# Side-chain swaps in a nanobody designed against RaiA

The target was the ribosome-associated translation inhibitor RaiA from Candidatus Doudnabacteria, possibly just one domain of it: MKIAIKGTNLQLTSSIKQYVEEKVGNLDKYLKHVIEAKVELEKDRHHHTGDVMRAEVMLVLGSKILRADASSEDIFASVDLVIPKLKEQISKFKDKRETLKRRGARSAKKKF

The starting binder was this nanobody: EVQLVESGGGLVQAGGSLRLSCVASGIIISKHTLAWYRQPPGNERDWVATISKIVIDYADSVKGRFTVSRDNAKNTLYLQMNSLEPEDTATYYCWDYRSDIWGQGTLVTVSS

Computed backbone of the complex, before any changes:
Amino acid sequence: MKIAIKGTNLQLTSSIKQYVEEKVGNLDKYLKHVIEAKVELEKDRHHHTGDVMRAEVMLVLGSKILRADASSEDIFASVDLVIPKLKEQISKFKDKRETLKRRGARSAKKKF
Amino acid sequence: EVQLVESGGGLVQAGGSLRLSCVASGIIISKHTLAWYRQPPGNERDWVATISKIVIDYADSVKGRFTVSRDNAKNTLYLQMNSLEPEDTATYYCWDYRSDIWGQGTLVTVSS
């Protein structure tokens, strides 16, 4: 999958880029046909302490987007936290797609 | 050949406590990002908690009641569940991010 990384109010070091590419790139194992992963890493410019480092990942699957974000005091931690939330969205997308196929067929049968 | 085996599920009264275990083989648990998910009967698999080298986080619905931890000597991930509610009834799964391997799950039933 193609990975695009954007930093907002923080510098994208080589170690940050490598960490994102490793963590997000591993998602290929269980969701095929991902066109692109768009990653935004942001430091909150209005606060100086607390959960000011945000990581957001958007997986583009044609017309569908799967998204998750997480914040913490450390950008590497935020990347760690976003992955299982994104896995949750991936799993729900797979389940919902299968359910909609069955519901669509059932709805067609019940049409007048 | 990564393997995760959950145990410790069972029937418990509301307000009770239960500790789940996830024994890992084929990975070194202290070096991995792992997560707990749960699947209520007839529902989707929801994220519960994450632990990595640098961070721990919980779903809002379980914050203050559930605690994730690990014992590196036993290569085991734990989920301590306190103040259990009927809505916590689910099959609980551990997941290893790097391998994308799930355990087989352990059933928790909370009766009112």

The site was mostly helical. One stretch of the target supplied Lys23, Asn26, Lys29 and Tyr30. Another supplied nonpolar Ala77, Leu81, Ile83 and Pro84 among charged Asp80, Lys85, Lys87, Glu88 and Lys92. The nanobody met this surface with its framework and its three binding loops, CDR1 to CDR3, numbered here sequentially along the chain.

All structures were computed, so every effect on binding is a prediction rather than a measurement. Each trial made its swaps in the parent, the best design up to that point.

## Trial 1

The binder's threonine 50, in CDR2, was changed to glycine. It had rested against the target's Leu81 and Pro84. Predicted binding was far weaker, and no reliable complex emerged. Glycine has no side chain, so it probably left a gap over these nonpolar residues and may also have loosened the binder's backbone.

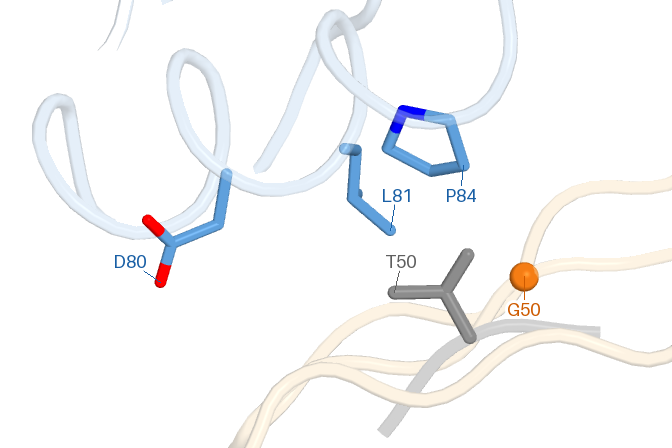
Threonine 50 to glycine near Asp80, Leu81 and Pro84, with the old side chain gray, the new residue orange and the target's residues blue. Only one of the repeated predictions is pictured each time, with dashes for its possible hydrogen bonds; the text follows the consensus of the predictions, so the two can differ.

## Trial 2

Serine 52 in CDR2, which touched and hydrogen-bonded to the target's Asp80, became threonine. Predicted binding grew stronger, and this design became the parent. Thr52 gave up the hydrogen bond and lay against Leu81, while the binder's Ile54 shifted from the target's Phe76 and Asp80 toward Asp74. The added methyl group plausibly suited the leucine surface.

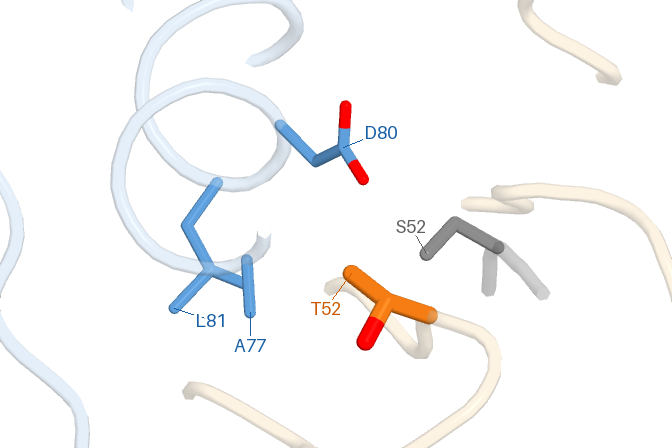
Serine 52 to threonine, beside the target's Ala77, Asp80 and Leu81.

## Trial 3

Two swaps came together: valine 55 to glycine in CDR2 and aspartate 100 to arginine in CDR3. The valine had touched the target's Ser72, Ala77 and Leu81, and the aspartate had a hydrogen bond to Tyr30 and a salt bridge to Lys87. The pair made predicted binding much weaker, with no dependable placement of the binder. Lost packing or a positive charge facing Lys87 could each have been responsible.

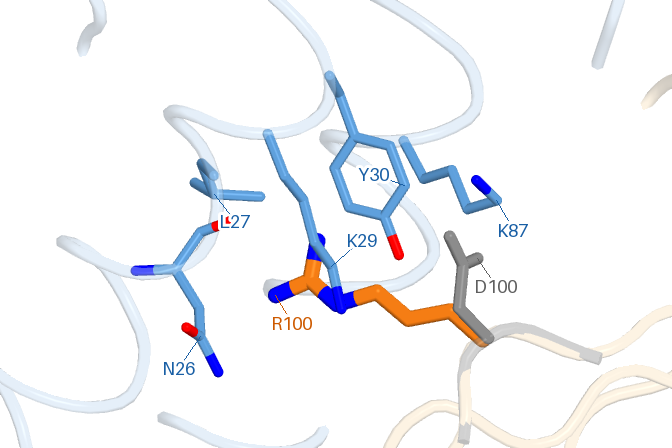
Aspartate 100 to arginine, laid onto the parent's pose near the target's Lys29, Tyr30 and Lys87.

## Trial 4

Threonine 52, in contact with the target's Leu81, was changed to isoleucine. Modelled binding became far weaker, and the docking was uncertain. Isoleucine branches like threonine but is larger and lacks the hydroxyl, which may have made it a poor fit so near the charged Asp80.

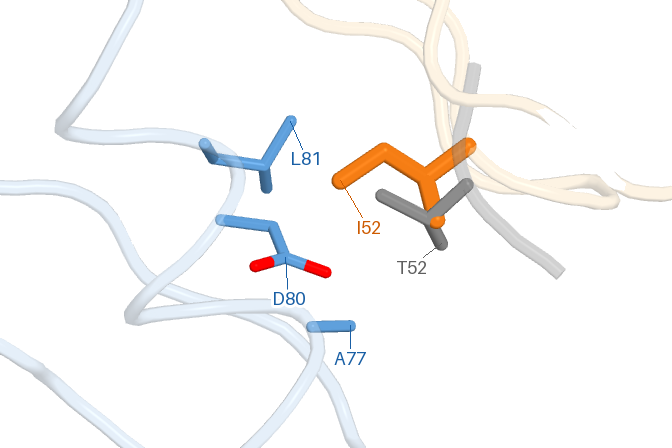
Threonine 52 to isoleucine, with the target's Ala77, Asp80 and Leu81.

## Trial 5

Tyrosine 97 in CDR3 was changed to glutamate. The tyrosine had leaned on the target's Lys23 and Ile83 and hydrogen-bonded to the Lys23 backbone. Predicted binding was far stronger, and the swap was carried forward. Glu97 kept the Ile83 contact and formed a salt bridge with Lys23. Pairing with the lysine's charge apparently served better than laying a ring against it, even though the binder's Asp100 lost its hydrogen bond to Tyr30.

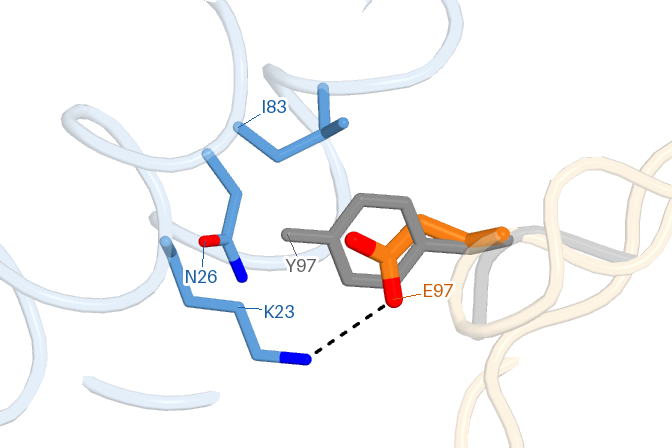
Tyrosine 97 to glutamate, among the target's Lys23, Asn26 and Ile83.

## Trial 6

Aspartate 100, which touched the target's Tyr30 and formed a salt bridge with Lys87, became asparagine. Predicted binding hardly changed, so the parent stayed. Asn100 kept the Tyr30 contact and hydrogen-bonded to Lys87, while the binder's Trp95 and Glu97 gained contacts with Tyr30. A neutral polar group of the same size seemed able to stand in for the charge.

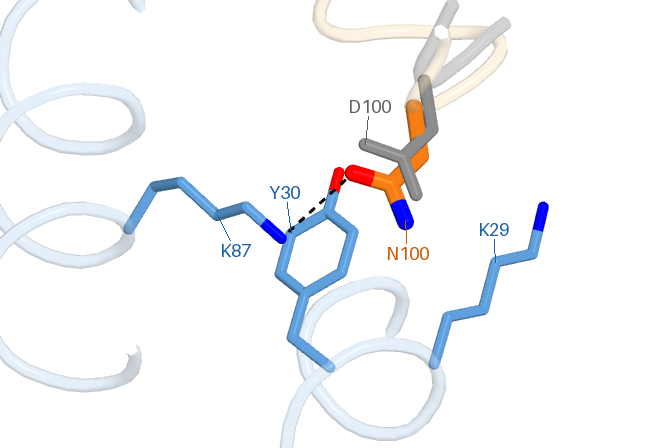
Aspartate 100 to asparagine, near the target's Lys29, Tyr30 and Lys87.

## Trial 7

This trial changed threonine 33 to histidine in CDR1 and valine 55 to lysine. The threonine had only grazed the target's Asp80 and Pro84, whereas the valine touched Ser72, Glu73, Ala77 and Leu81. The result was weaker predicted binding, and neither swap was kept. His33 hydrogen-bonded to Asp80, and Lys55 formed a salt bridge with the target's Asp51 while leaving Glu73 and Ala77. The new polar contacts may not have repaid the cost of fitting larger side chains, though the swaps could not be judged separately.

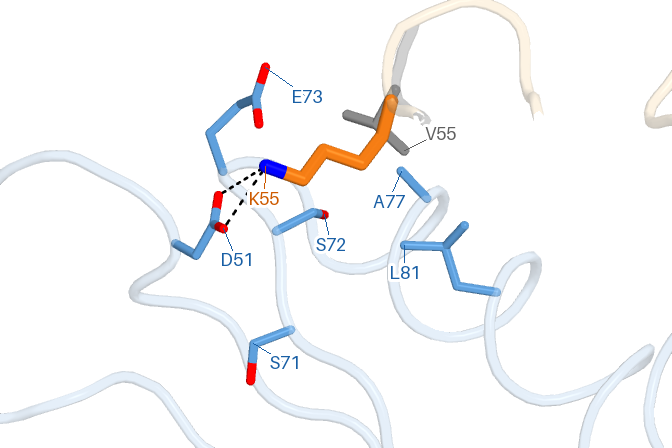
Valine 55 to lysine, with the target's Asp51, Ser72, Ala77 and Leu81.

## Trial 8

Glutamate 97 became aspartate, and aspartate 100 became glutamine. The old residues had formed salt bridges with the target's Lys23 and Lys87 and touched Ile83 and Tyr30, respectively. Binding was predicted to be much weaker. Asp97 still reached Lys23, but it left Ile83 and sat close to the target's Asp80, a like charge. Gln100 hydrogen-bonded to Tyr30 but let go of Lys87. Repulsion at one position and lost pairing at the other were both plausible causes.

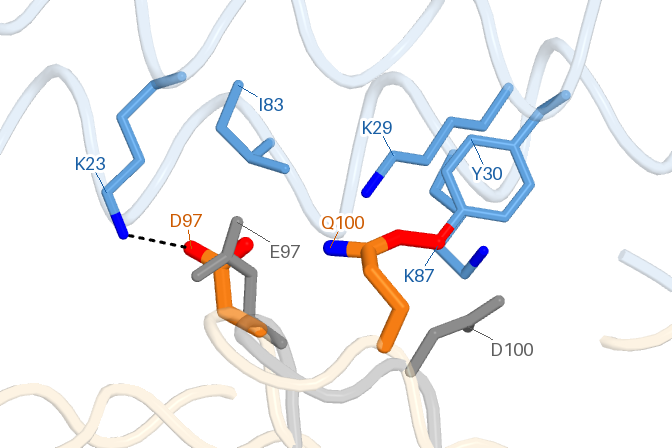
Glutamate 97 to aspartate and aspartate 100 to glutamine, with the target's Lys23, Tyr30, Ile83 and Lys87.

## Trial 9

Threonine 52, lying against the target's Leu81, was changed to lysine. Predicted binding weakened, and threonine was retained. Lys52 made a salt bridge with Asp80 but left Leu81, and the binder's Ile54 lost its contacts with Asp74 and Ala77. The long side chain probably disturbed the seating of CDR2 at a cost the charge pair could not recover.

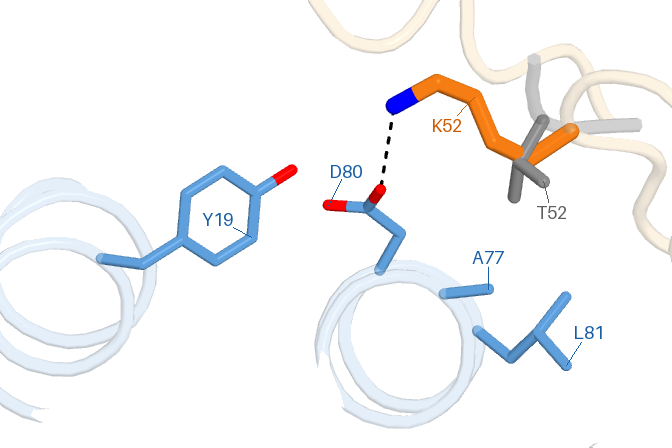
Threonine 52 to lysine, near the target's Ala77, Asp80 and Leu81.

## Trial 10

In CDR2, lysine 53 became asparagine and valine 55 became alanine. The lysine had no lasting target contact, and the valine touched the target's Ser72, Glu73, Ala77 and Leu81. Together they gave stronger predicted binding, and both entered the new parent. Asn53 also stayed clear of the target, Ala55 touched only Leu81, and the binder's Asp100 regained its hydrogen bond to Tyr30. These contacts did not clearly explain the gain. Smaller side chains may have let the loop settle, but neither swap could be credited alone.

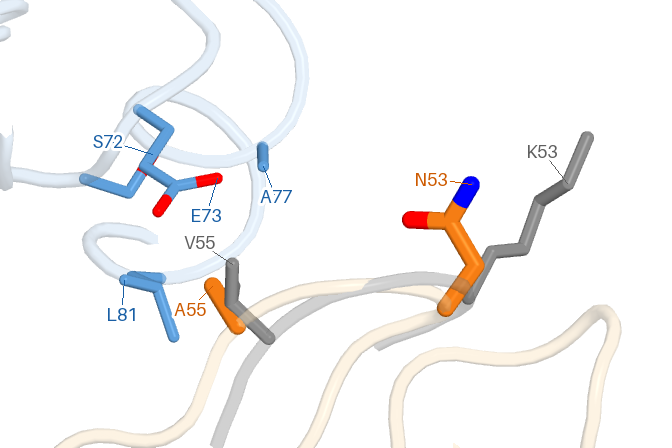
Valine 55 to alanine and lysine 53 to asparagine, with the target's Ser72, Glu73, Ala77 and Leu81.

## Trial 11

Threonine 50 was changed to methionine and aspartate 57, also in CDR2, to glutamate. Both had touched the target's Leu81, with the threonine also on Pro84 and the aspartate in a salt bridge with Lys85. Predicted binding fell far below the parent's, and no trustworthy arrangement was found. Both swaps lengthened a side chain, so either might have crowded the helix.

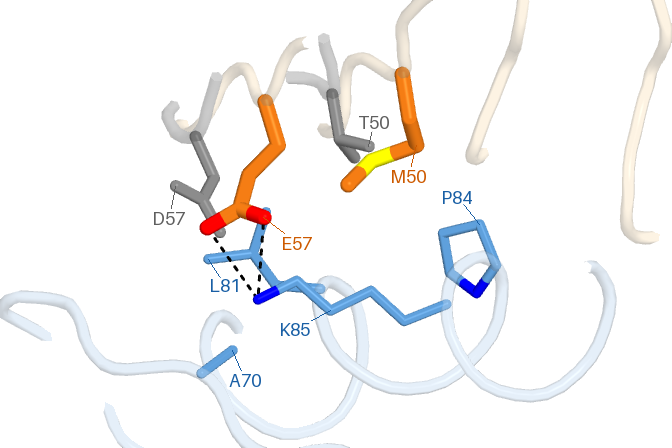
Threonine 50 to methionine and aspartate 57 to glutamate, around the target's Leu81, Pro84 and Lys85.

## Trial 12

Alanine 55 became glycine, and aspartate 100 became serine. The alanine had touched the target's Leu81, and the aspartate had engaged Lys29, Tyr30 and Lys87. This variant was weaker in predicted binding and was set aside. Gly55 scarcely reached Leu81. Ser100 hydrogen-bonded to Lys29 and Tyr30, but both it and the binder's Trp102 lost contact with Lys87. Either loss could have outweighed the new hydrogen bonding.

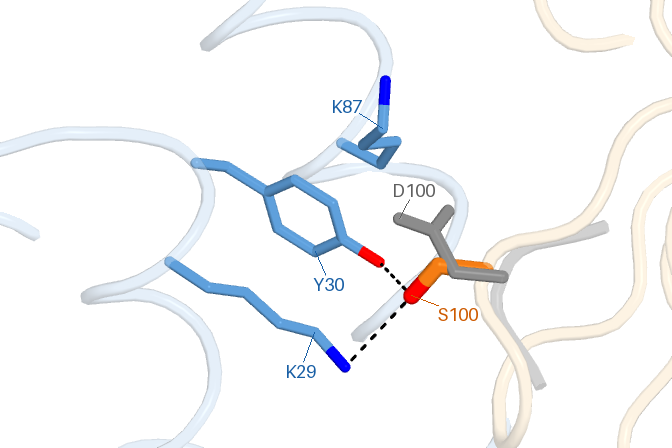
Aspartate 100 to serine, beside the target's Lys29, Tyr30 and Lys87.

## Trial 13

Threonine 50, seated on the target's Leu81 and Pro84, was changed to arginine. Computed binding was much weaker, without a credible complex. A long, charged side chain was probably hard to bury against this nonpolar patch, especially with the target's Lys85 nearby.

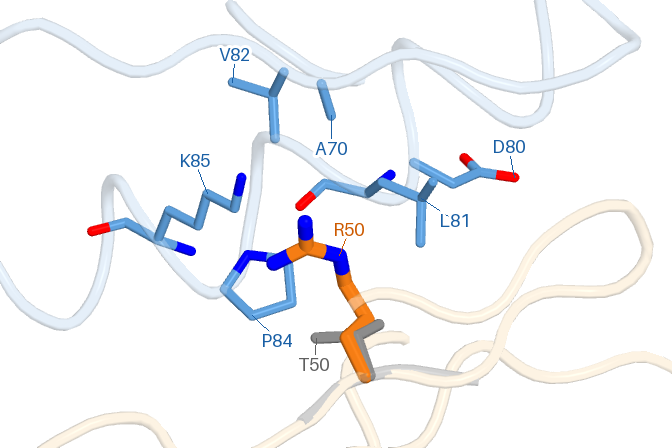
Threonine 50 to arginine, laid onto the parent's pose near the target's Leu81, Pro84 and Lys85.

## Trial 14

Isoleucine 56 in CDR2, which only brushed the target's Leu81, became leucine. Predicted binding stayed about level, and the parent was kept. Leu56 was just as marginal a contact, so its different branching presumably mattered little.

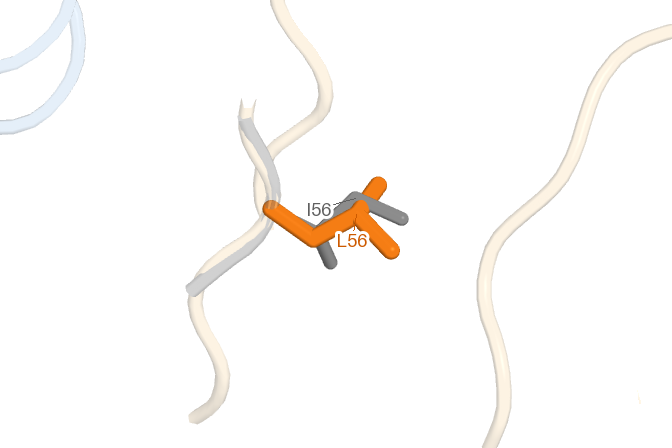
Isoleucine 56 to leucine, with no target residue near enough to be drawn.

## Trial 15

Threonine 52 was changed to phenylalanine and aspartate 57 to tyrosine. The threonine had touched the target's Asp80 and Leu81, and the aspartate had touched Leu81 and paired with Lys85. Far weaker binding was predicted, and the binder's position was left in doubt. Either ring may have been too bulky, and tyrosine also removed the charge facing Lys85.

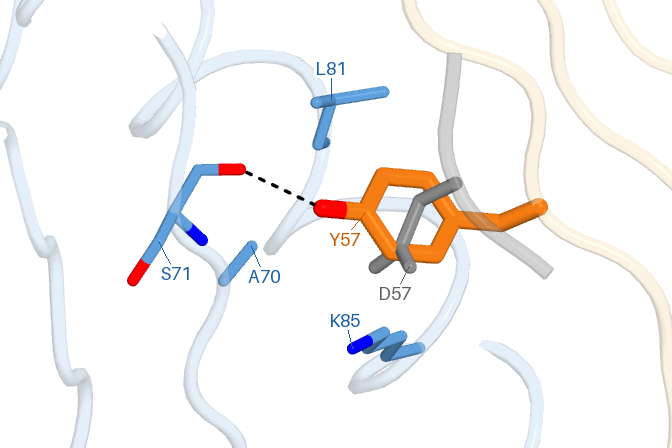
Aspartate 57 to tyrosine, with the target's Ala70, Leu81 and Lys85.

## Trial 16

Alanine 55, touching the target's Leu81, became tryptophan. Predicted binding weakened sharply. Trp55 lay against Ser72, Asp74 and Ala77 instead of Leu81, while the binder's Ile54 lost Asp74 and Ala77. The large ring appeared to displace its neighbor, trading away the loop's existing fit.

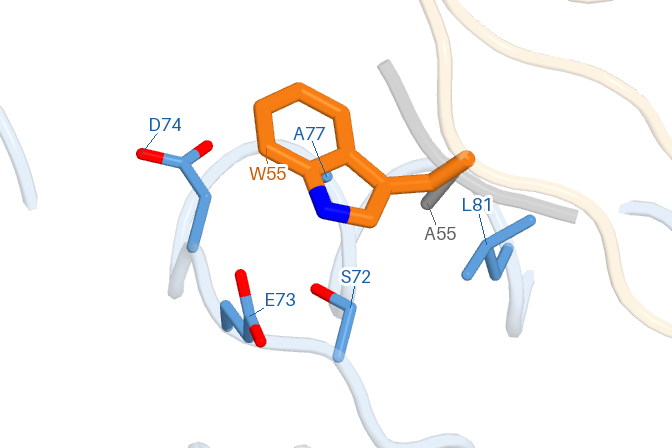
Alanine 55 to tryptophan, among the target's Ser72, Asp74, Ala77 and Leu81.

## Trial 17

The swaps were threonine 50 to tyrosine and, also in CDR2, isoleucine 54 to leucine. The threonine had covered the target's Leu81 and Pro84, and the isoleucine had touched Asp74 and Ala77. Predicted binding was far weaker, and no convincing docking remained. Crowding by tyrosine would fit the earlier results at position 50, but leucine's share was unknown.

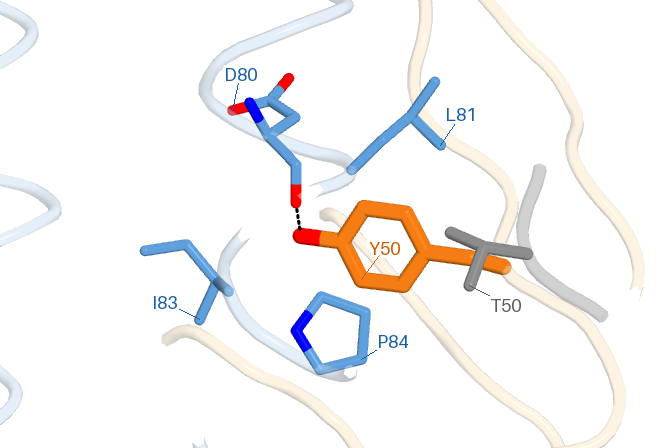
Threonine 50 to tyrosine, near the target's Asp80, Leu81 and Pro84.

## Trial 18

Isoleucine 56, at the fringe of the target's Leu81, was changed to glutamine. There was little change in predicted binding, and the swap was not adopted. Gln56 remained peripheral. Elsewhere in the binder, Asp100 gained a salt bridge with Lys29 and Ala55 lost its Leu81 contact. Tolerance of both leucine and glutamine suggested that side chain 56 contributed little.

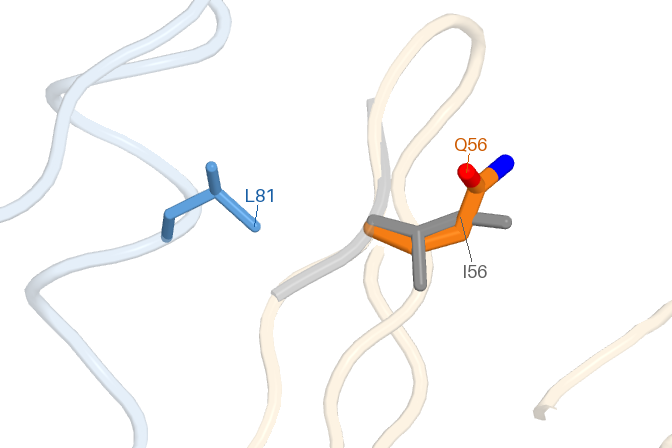
Isoleucine 56 to glutamine, with the target's Leu81.

## Trial 19

Threonine 33, in glancing contact with the target's Asp80 and Pro84, became asparagine. Predicted binding was essentially unchanged, leaving the parent in place. Asn33 touched and hydrogen-bonded to Asp80, while the binder's Thr52 lost contact with it. One contact may simply have replaced another.

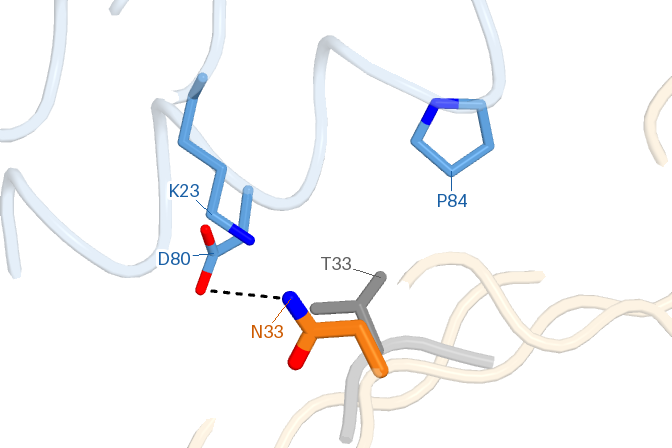
Threonine 33 to asparagine, near the target's Lys23, Asp80 and Pro84.

## The best design and what this target wants

The best design came from trial 10. It carried serine 52 to threonine, lysine 53 to asparagine, valine 55 to alanine and tyrosine 97 to glutamate. Its interface was modelled with confidence, and its predicted binding was far stronger than the starting nanobody's.

Its sequence was: EVQLVESGGGLVQAGGSLRLSCVASGIIISKHTLAWYRQPPGNERDWVATITNIAIDYADSVKGRFTVSRDNAKNTLYLQMNSLEPEDTATYYCWDERSDIWGQGTLVTVSS

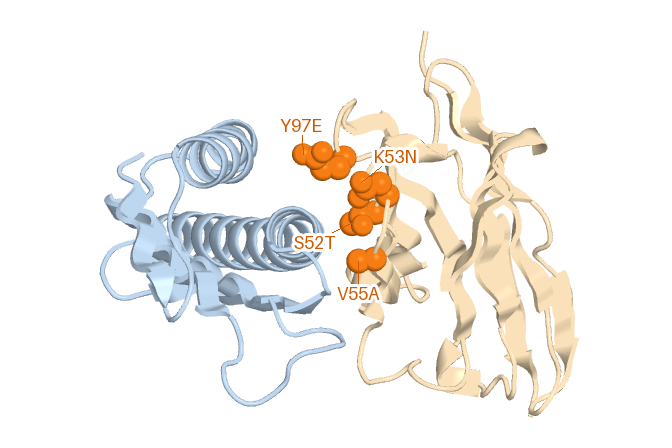
The final complex, with the target pale blue, the binder pale orange and the side chains that differ from the start as orange spheres.

The predictions favored compact CDR2 side chains against the target's Leu81 and Pro84. Threonine did best at binder positions 50 and 52, and every replacement at 50 lost a reliable complex, alone or paired. Alanine suited 55, in combination with Asn53. Binder positions 33 and 56 showed more tolerance.

Toward the target's lysines, the predictions favored acidic or polar partners. Glutamate at binder position 97, facing Lys23, gave the largest gain. Position 100 accepted aspartate or asparagine, both of which reached Tyr30 and Lys87. The binder's Asp57 paired with Lys85, and its Ile54 touched Asp74 and Ala77, though neither was varied alone. Its Ala35, Tyr37, Glu44, Asp46, Trp47, Trp95 and Trp102 held the helix from Pro84 to Lys92 but were never swapped.

The predictions argued against removing the side chain at binder position 50, putting long or bulky residues at 50, 52 or 55, and gaining a salt bridge at the expense of close packing on the helix.